Design review of a minibinder against a Clostridium perfringens histidine kinase

The target is a histidine kinase from Clostridium perfringens, possibly a single domain of it.

Target sequence: MNWEEELVIKNRKLKFDKNLIDRAMCNIVNNIMEYADKYKVNLHPSYVSQQYLDIGKENKVRVLFSFLDDDTLRIKIDNASLKFATISLNGYYCTVEYNNLNDEDKPNYKTNYYYNLSEEILSEVIGNVLRINKEI

Starting binder sequence: GEIERIAEEVDEQERLVESGEASKSFLFEMAGNLHEAINRVPADSEEYERLKRAHKRVYKLLERALRASQ

Structure prediction before any mutation:
Amino acid sequence: MNWEEELVIKNRKLKFDKNLIDRAMCNIVNNIMEYADKYKVNLHPSYVSQQYLDIGKENKVRVLFSFLDDDTLRIKIDNASLKFATISLNGYYCTVEYNNLNDEDKPNYKTNYYYNLSEEILSEVIGNVLRINKEI
Amino acid sequence: GEIERIAEEVDEQERLVESGEASKSFLFEMAGNLHEAINRVPADSEEYERLKRAHKRVYKLLERALRASQ
């Protein structure tokens, strides 16, 4: 990649694909309901488009979506102010950073995905946010 | 009753999804209303199970509608 192309890519205006996010969250809800049926567990997850995912027993686990900028999405469990994930768009890849301050379980770390955000990445991020908050 | 009306509405939404005419925002609203209804009903009731089935059907329709728009 020559420097002119790199300059242009760095100046792209990047936005989250909201439809992609909605697809990933609806798939998560469907998968949880399938497993709840299979194992006879009383769970009824729900997703409010672009706002939050309710999971867990009696919906006491709410995962909040905060679009801090067009290219930055914070994913945080309600009442868990220090243990969250931030997804940042960087041209044709994305970076996920996990904030785990004031906890011995895992240090803060980040992962670069050298391709566009995907349903698989979103599902992984939701699962990791749950794990660092000991919901799974 | 109300459960039959809900089932009929889900059937209509399925037809609209198949024809590409379904509103994603309406389906999301319907899912939210079902979720709230589930929360107001005892977990050991027949009504709870019927509402959960409708809620599950709506999320299947949402997934189809969201994939069809790609």
């Amino acid at each position: 990649m020559n420097w002119e192309e790199e300059l242009v890519i760095k100046n792209r205006k990047l936005k989250f694909d909201k439809n992609l996010i909605d697809r990933a969250m609806c798939n998560i809800v469907n998968n949880i309901m399938e497993y709840a049926d299979k194992y006879k567990v009383n769970l009824h997850p729900s997703y409010v488009s672009q706002q939050y995912l309710d999971i867990g027993k009696e919906n006491k686990v709410r995962v909040l979506f905060s679009f801090l900028d067009d290219d930055t999405l914070r994913i945080k469990i309600d009442n868990a102010s220090l243990k969250f994930a931030t997804i940042s768009l960087n041209g044709y890849y994305c970076t996920v950073e996990y904030n785990n301050l004031n906890d011995e379980d895992k240090p803060n770390y980040k992962t670069n995905y050298y391709y566009n955000l995907s349903e698989e990445i979103l599902s992984e991020v939701i699962g990791n946010v749950l794990r660092i908050n000991k919901e799974i | 009753g109300e459960i039959e009306r809900i089932a009929e509405e889900v059937d209509e939404q399925e037809r609209l999804v198949e024809s590409g005419e379904a509103s994603k925002s309406f389906l999301f609203e319907m899912a939210g209303n079902l979720h709230e209804a589930i929360n107001r009903v005892p977990a050991d009731s027949e009504e709870y199970e019927r509402l959960k089935r409708a809620h599950k059907r709506v999320y299947k329709l949402l997934e189809r509608a969201l994939r069809a728009s790609q």

All structures and binding outcomes here are computed predictions, not experimental measurements.

The first candidate carries p.His35Lys in helix 2 of the starting binder, which serves as the reference. His35 rests on the target's Ser46 and hydrogen-bonds to its Asn59. On this prediction, the substitution would make binding weaker. Lysine lies against the target's His44 and Ser46 but loses the bond to Asn59, so a compact ring may suit this polar site better than a long, flexible chain.

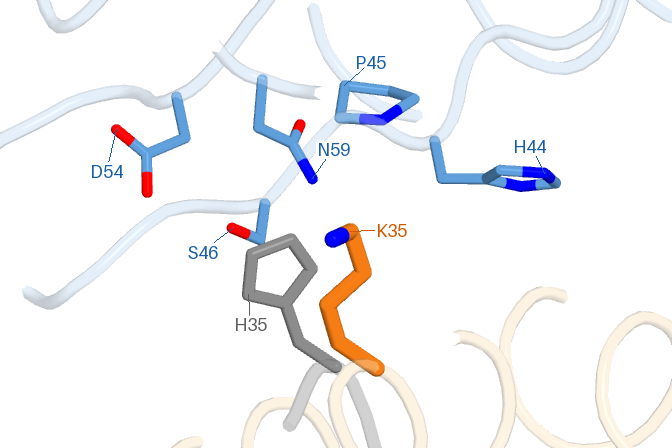
Binder p.His35Lys near target His44, Ser46 and Asn59, with the old side chain gray, the new one orange and target residues blue. These views use one predicted model apiece and draw its polar contacts as dashes; some don't hold up in repeat predictions, and the text doesn't count them.

Next come p.Glu63Ser and p.Leu66Ser, both in helix 3. Glu63 hydrogen-bonds to the target's Asn27 and Asn30, while Leu66 sits against its Asp22, Arg23 and Cys26 and makes a backbone hydrogen bond to its Asn19. The pair greatly hurts predicted binding. Ser63 reaches only Asn30, and Ser66 only Arg23. Both serines are probably too short, though their effects cannot be separated.

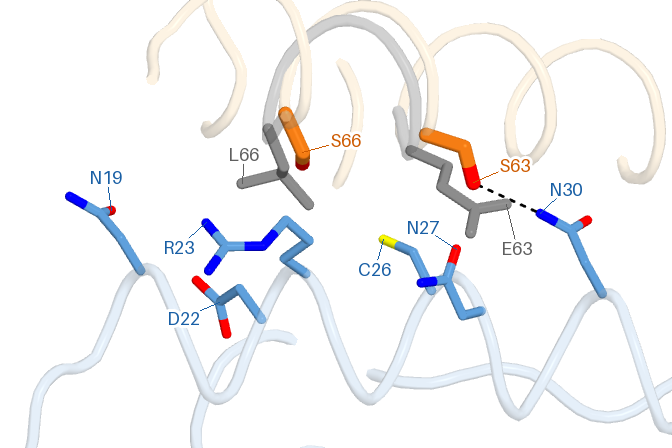
Binder p.Glu63Ser and p.Leu66Ser near target Arg23, Cys26, Asn27 and Asn30.

The substitution p.Tyr48Asp replaces a helix 3 tyrosine that leans on and hydrogen-bonds to Asn42 in a target loop. When it is modeled, the complex is destabilized. Aspartate makes no lasting contact with the target, presumably because it lacks the ring's reach.

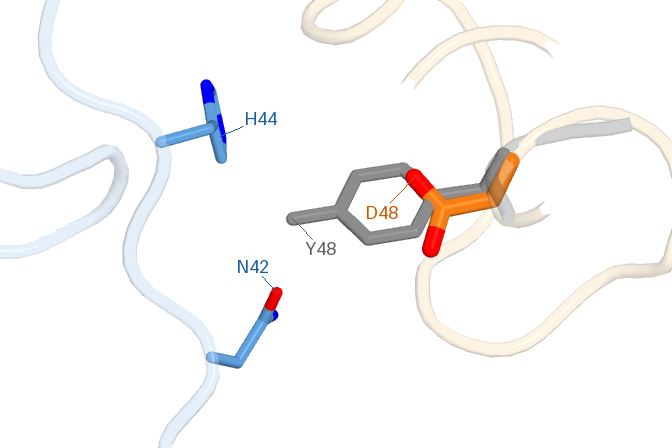
Binder p.Tyr48Asp near target Asn42 and His44.

With p.Leu66Asp, a charge replaces the leucine lying over the target's Asp22, Arg23 and Cys26. The predicted result is a much worse binder. Asp66 forms a salt bridge with Arg23 but leaves the other residues, and the binder's Glu63 loses its hydrogen bonds. The ion pair apparently cannot repay the lost nonpolar packing.

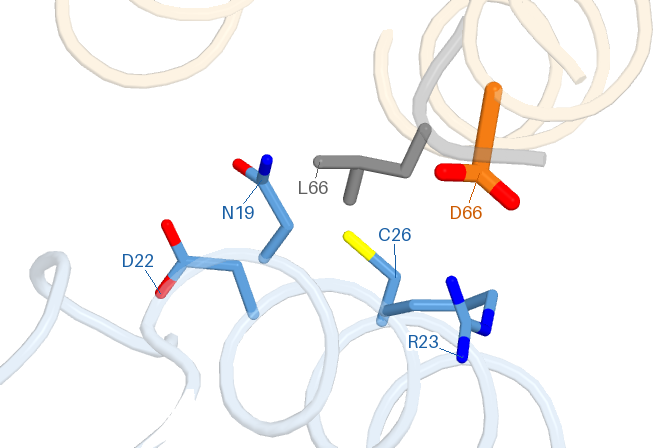
Binder p.Leu66Asp near target Asp22, Arg23 and Cys26.

At the same position, p.Leu66Pro exchanges that leucine and its contacts for a proline. This leaves the binder's predicted hold far looser than the reference's. No reliable binding arrangement emerges. Proline lacks the backbone hydrogen that a helix needs, so it may distort helix 3 as well as remove the packing.

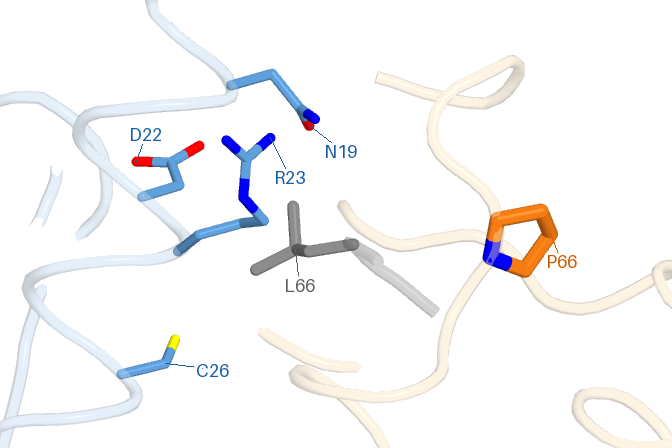
Binder p.Leu66Pro, laid onto the reference pose, near target Asp22, Arg23 and Cys26.

Another candidate combines p.Arg67Lys and p.Gln70Phe. Arg67, in helix 3, only grazes the target's Arg23 and Glu119, and the terminal Gln70 rests on Arg23. On this prediction, the pair would weaken binding. Phe70 keeps the Arg23 contact, Lys67 brushes only Arg23, and the binder's Leu66 loses its backbone bond to target Asn19. These small shifts do not clearly explain the result.

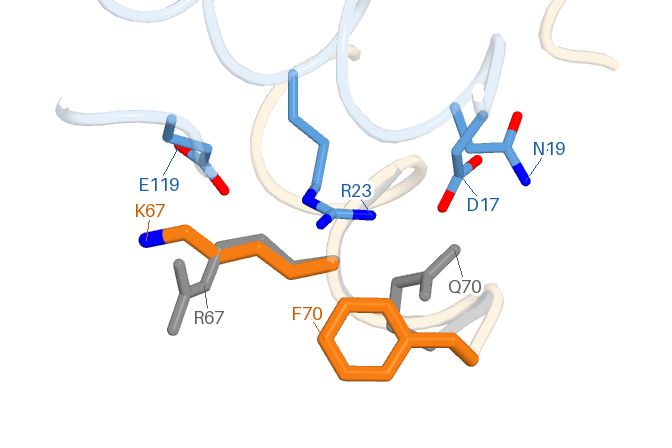
Binder p.Arg67Lys and p.Gln70Phe near target Arg23 and Glu119.

The substitutions p.Tyr48Asn and p.Glu63Gly alter the residues that hydrogen-bond to the target's Asn42 and to its Asn27 and Asn30, respectively. Evaluated together, they hurt predicted binding. Neither new residue holds a steady contact, and glycine may also loosen the helix. The loss is milder than with the two serines, which hints that position 66 matters more than position 63.

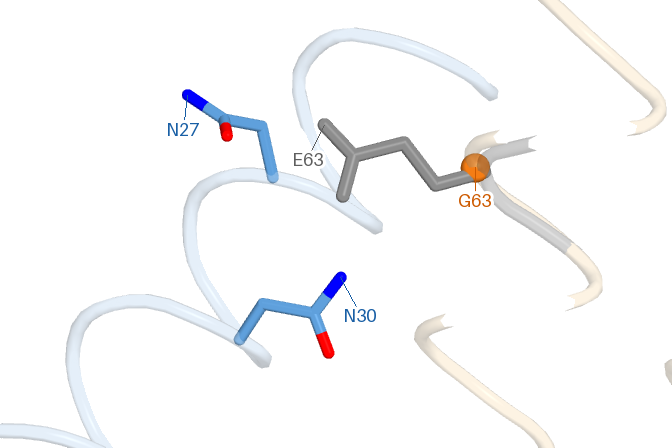
Binder p.Glu63Gly near target Asn27 and Asn30.

The pairing of p.Leu66Ala with p.Arg67Lys changes the leucine over the target's Asp22, Arg23 and Cys26 and the arginine grazing its Arg23 and Glu119. The modeled complex is strongly destabilized, and the binder cannot be placed with confidence. Alanine favors helices, so lost bulk is a likelier cause than a broken fold. That fits the other Leu66 variants, although the lysine may contribute.

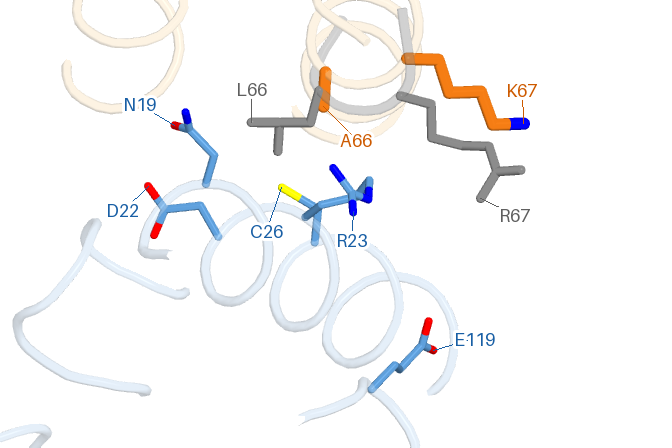
Binder p.Leu66Ala and p.Arg67Lys near target Asp22, Arg23, Cys26 and Glu119.

On its own, p.Arg67Asn shortens the side chain that skims the target's Arg23 and Glu119. The prediction is a worse binder. Asn67 stays marginally in touch with Arg23 alone, and the binder's Glu63 loses its bond to target Asn27. Arginine may help through its attraction to Glu119, or by steadying Glu63 one helical turn away.

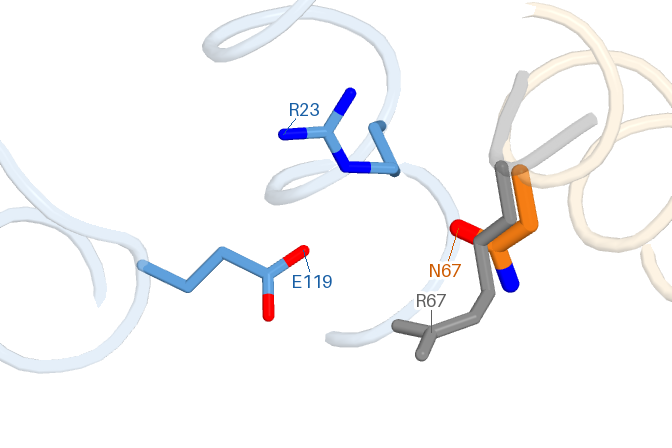
Binder p.Arg67Asn near target Arg23 and Glu119.

In helix 3, p.Leu62Asn replaces a leucine that presses on the target's Cys26. It leaves the modeled hold on the target far looser, with no dependable pose. A polar amide is probably costly to bury against this nonpolar spot.

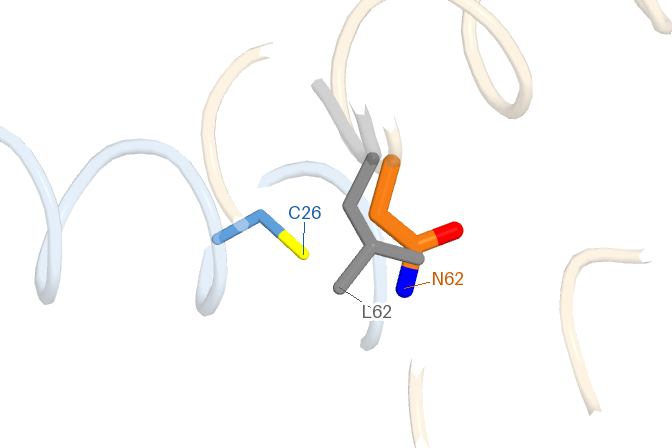
Binder p.Leu62Asn near target Cys26.

The next candidate makes p.Lys52Met and p.Ser69Met, both in helix 3. Lys52 hardly reaches the target's Asn42 and Leu43, and Ser69 hydrogen-bonds to its Asn19. On this prediction, the pair would make binding stronger, and it becomes the reference. Met52 settles against the target's His44, while Met69 only brushes Asn19. The binder's Lys24 gains a hydrogen bond to Asn19 and a salt bridge to target Asp22, though Tyr48 loses its bond to Asn42. Methionine's flexible, nonpolar chain plausibly suits the histidine ring, but neither substitution is tested alone.

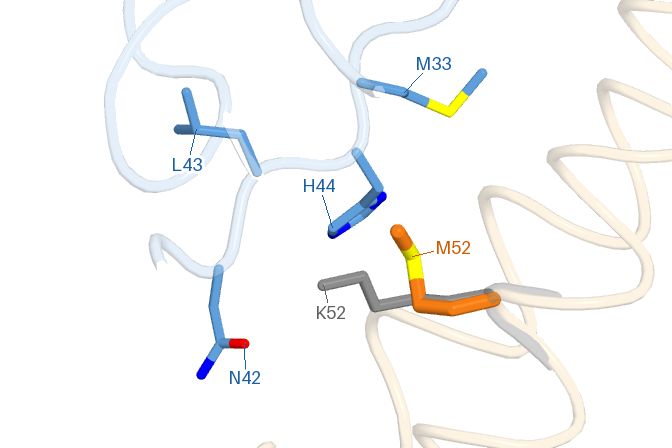
Binder p.Lys52Met near target Asn42, Leu43 and His44.

On that background, p.Phe28Lys and p.Ile38Val alter helix 2. Phe28 nestles among the target's Asp22, Cys26, Tyr47 and Ser49, and Ile38 touches its His44. Together they hurt predicted binding severely. Val38 retains its contact. Lys28 pairs with Asp22 and touches Ser49 but leaves Cys26 and Tyr47, and the binder's Lys24 loses its bonds. The missing ring is the likelier cause.

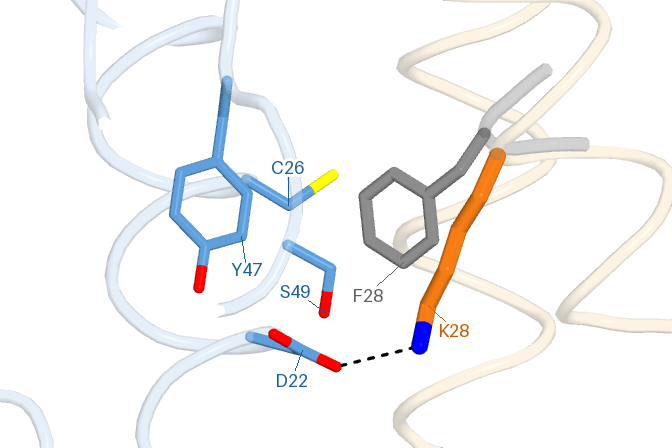
Binder p.Phe28Lys near target Asp22, Cys26, Tyr47 and Ser49.

In helix 3, p.His55Ala and p.Lys56Ile change neighbors that both lie on the target's Met33. His55 also touches its His44 and hydrogen-bonds to its Pro45 backbone, and Lys56 forms a salt bridge with its Asp37. When the pair is modeled, the complex is greatly destabilized. Both replacements keep only Met33, suggesting that nonpolar contact here cannot stand in for the polar links.

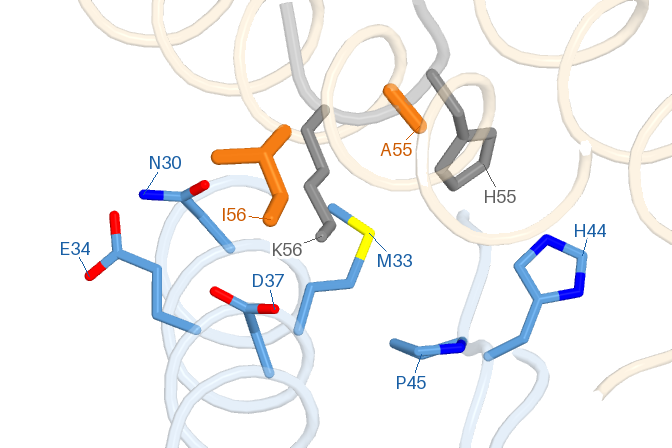
Binder p.His55Ala and p.Lys56Ile near target Met33, Asp37, His44 and Pro45.

The single substitution p.Phe28Asp removes the ring from among the target's Asp22, Cys26, Tyr47 and Ser49. It gives a far worse predicted binder. Asp28 loses that packing and puts a negative charge beside Asp22. Since candidates with either charge fare badly, the site probably needs a large nonpolar group, and repulsion is only an added cost.

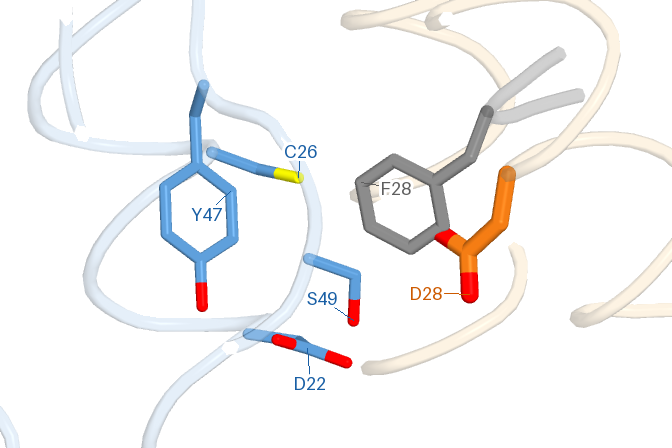
Binder p.Phe28Asp near target Asp22, Cys26, Tyr47 and Ser49.

With p.Tyr59Phe, a helix 3 ring loses its hydroxyl. The binder's Tyr59 lies on the target's Cys26, Val29 and Met33, and hydrogen-bonds both to its Tyr47 backbone and, through its own backbone, to its Asn30. The change tightens the predicted hold and is carried into the reference. Phe59 gives up the Tyr47 bond, keeps the rest and adds packing against target Ser46 and Tyr47. The binder's His55 switches its hydrogen bond to Ser46, and Arg67 closes on target Arg23. The plain ring probably seats better in this largely nonpolar pocket.

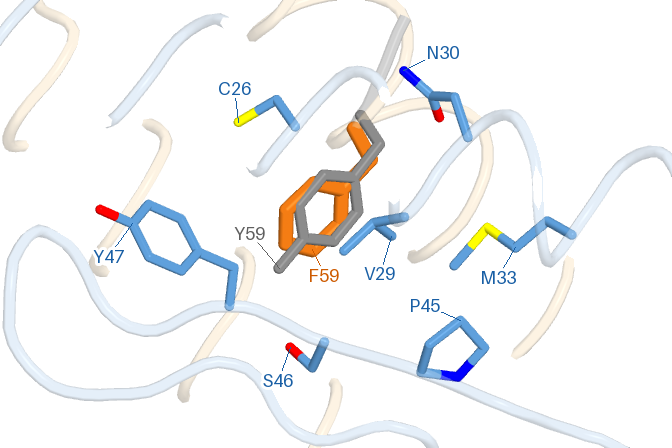
Binder p.Tyr59Phe near target Cys26, Val29, Met33, Ser46 and Tyr47.

Back in helix 2 are p.His35Asn and p.Asn39Leu. His35 now hydrogen-bonds to the target's His44 and rests on its Ser46, while Asn39 just skims its His44 and Asn59. On this prediction, the pair would make binding much weaker. Asn35 preserves both interactions, Leu39 engages target Lys57, and the binder's Leu66 slips off Cys26. The binder may have tilted, but the local contacts do not explain so large a loss.

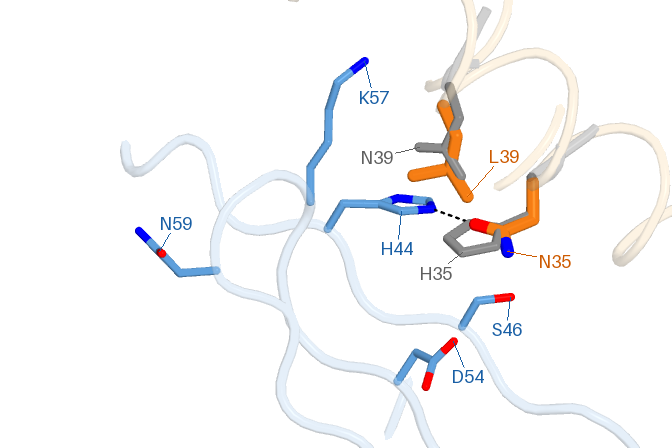
Binder p.His35Asn and p.Asn39Leu near target His44, Ser46, Lys57 and Asn59.

Here p.Arg67Lys is tried alone. In the current reference, Arg67 lies against the target's Arg23, despite their like charges, and forms a salt bridge with its Glu119. The substitution hurts predicted binding. Lysine only grazes Arg23, and the binder's Glu63 loses its bonds to target Asn27 and Asn30. Charge alone seems insufficient, perhaps because arginine's flat, longer tip can both stack on Arg23 and reach Glu119.

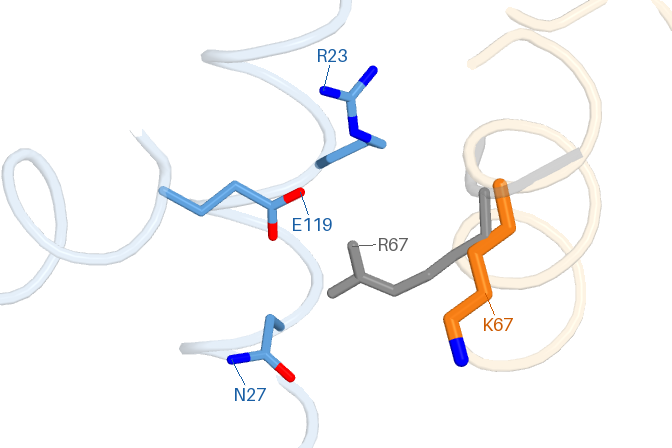
Binder p.Arg67Lys near target Arg23, Asn27 and Glu119.

Another candidate joins p.Phe59Leu with p.Gln70Leu. Phe59 fills the pocket lined by the target's Cys26, Val29, Met33, Ser46 and Tyr47, and Gln70 rests on its Arg23. The modeled complex is sharply destabilized, and no trustworthy pose is found. Leucine probably underfills the pocket, though the terminal substitution may share the blame.

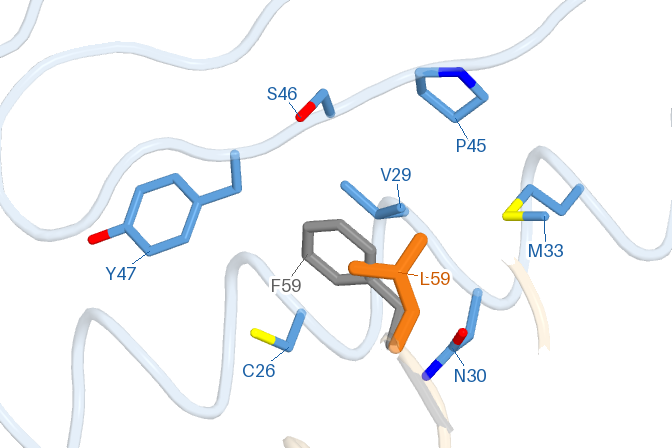
Binder p.Phe59Leu near target Cys26, Val29, Met33, Ser46 and Tyr47.

The substitutions p.Lys60Leu and p.Arg67Gln remove positive charges from helix 3, where Lys60 lies on the target's Asn30 and Arg67 engages its Arg23 and Glu119. The predicted result is a worse binder. Leu60 and Gln67 keep only glancing contact with Asn30 and Arg23, respectively. The lost salt bridge is a plausible cause, but position 60 is not tested separately.

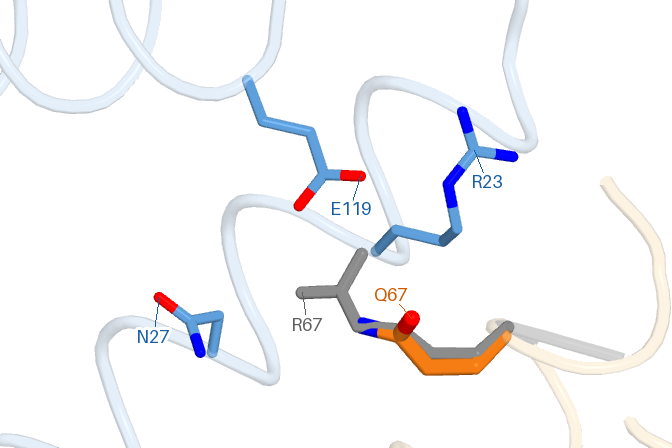
Binder p.Arg67Gln near target Arg23 and Glu119.

The best design carries p.Lys52Met, p.Tyr59Phe and p.Ser69Met. It is predicted to bind far better than the starting design, with a confidently modeled interface.

Final binder sequence: GEIERIAEEVDEQERLVESGEASKSFLFEMAGNLHEAINRVPADSEEYERLMRAHKRVFKLLERALRAMQ

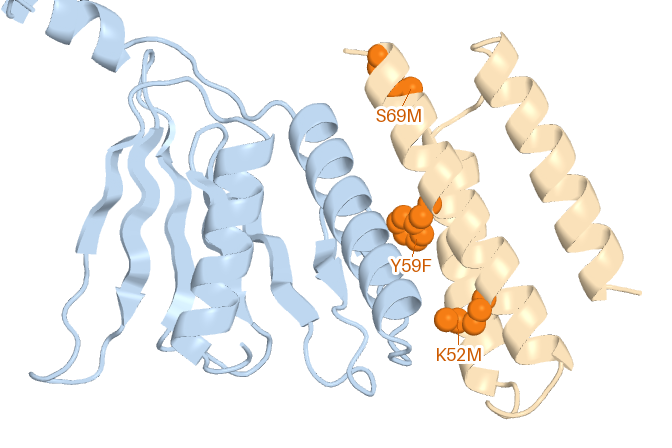
The whole final complex, with the target pale blue, the binder pale orange and side chains that differ from the start as orange spheres.

The predictions favor large nonpolar side chains around the target's Cys26: phenylalanine at binder positions 28 and 59, and leucine at 62 and 66. At position 59, a snug ring is preferred even at the cost of a hydrogen bond. Methionine at 52, against target His44, is favored in combination with Met69.

Around this core, the predictions favor polar residues with enough reach. The binder's Lys24 pairs with target Asp22, Lys56 with Asp37 and Arg67 with Glu119, while Glu63 bonds to Asn27 and Asn30. The binder's His35 and His55 engage the target's His44 and Ser46, and Tyr48 is preferred to short polar replacements. Some of these preferences rest only on paired substitutions or modeled contacts.

The predictions disfavor small, polar or charged residues in the nonpolar core, even where they gain a salt bridge, as well as proline at position 66 and lysine, asparagine or glutamine in place of Arg67.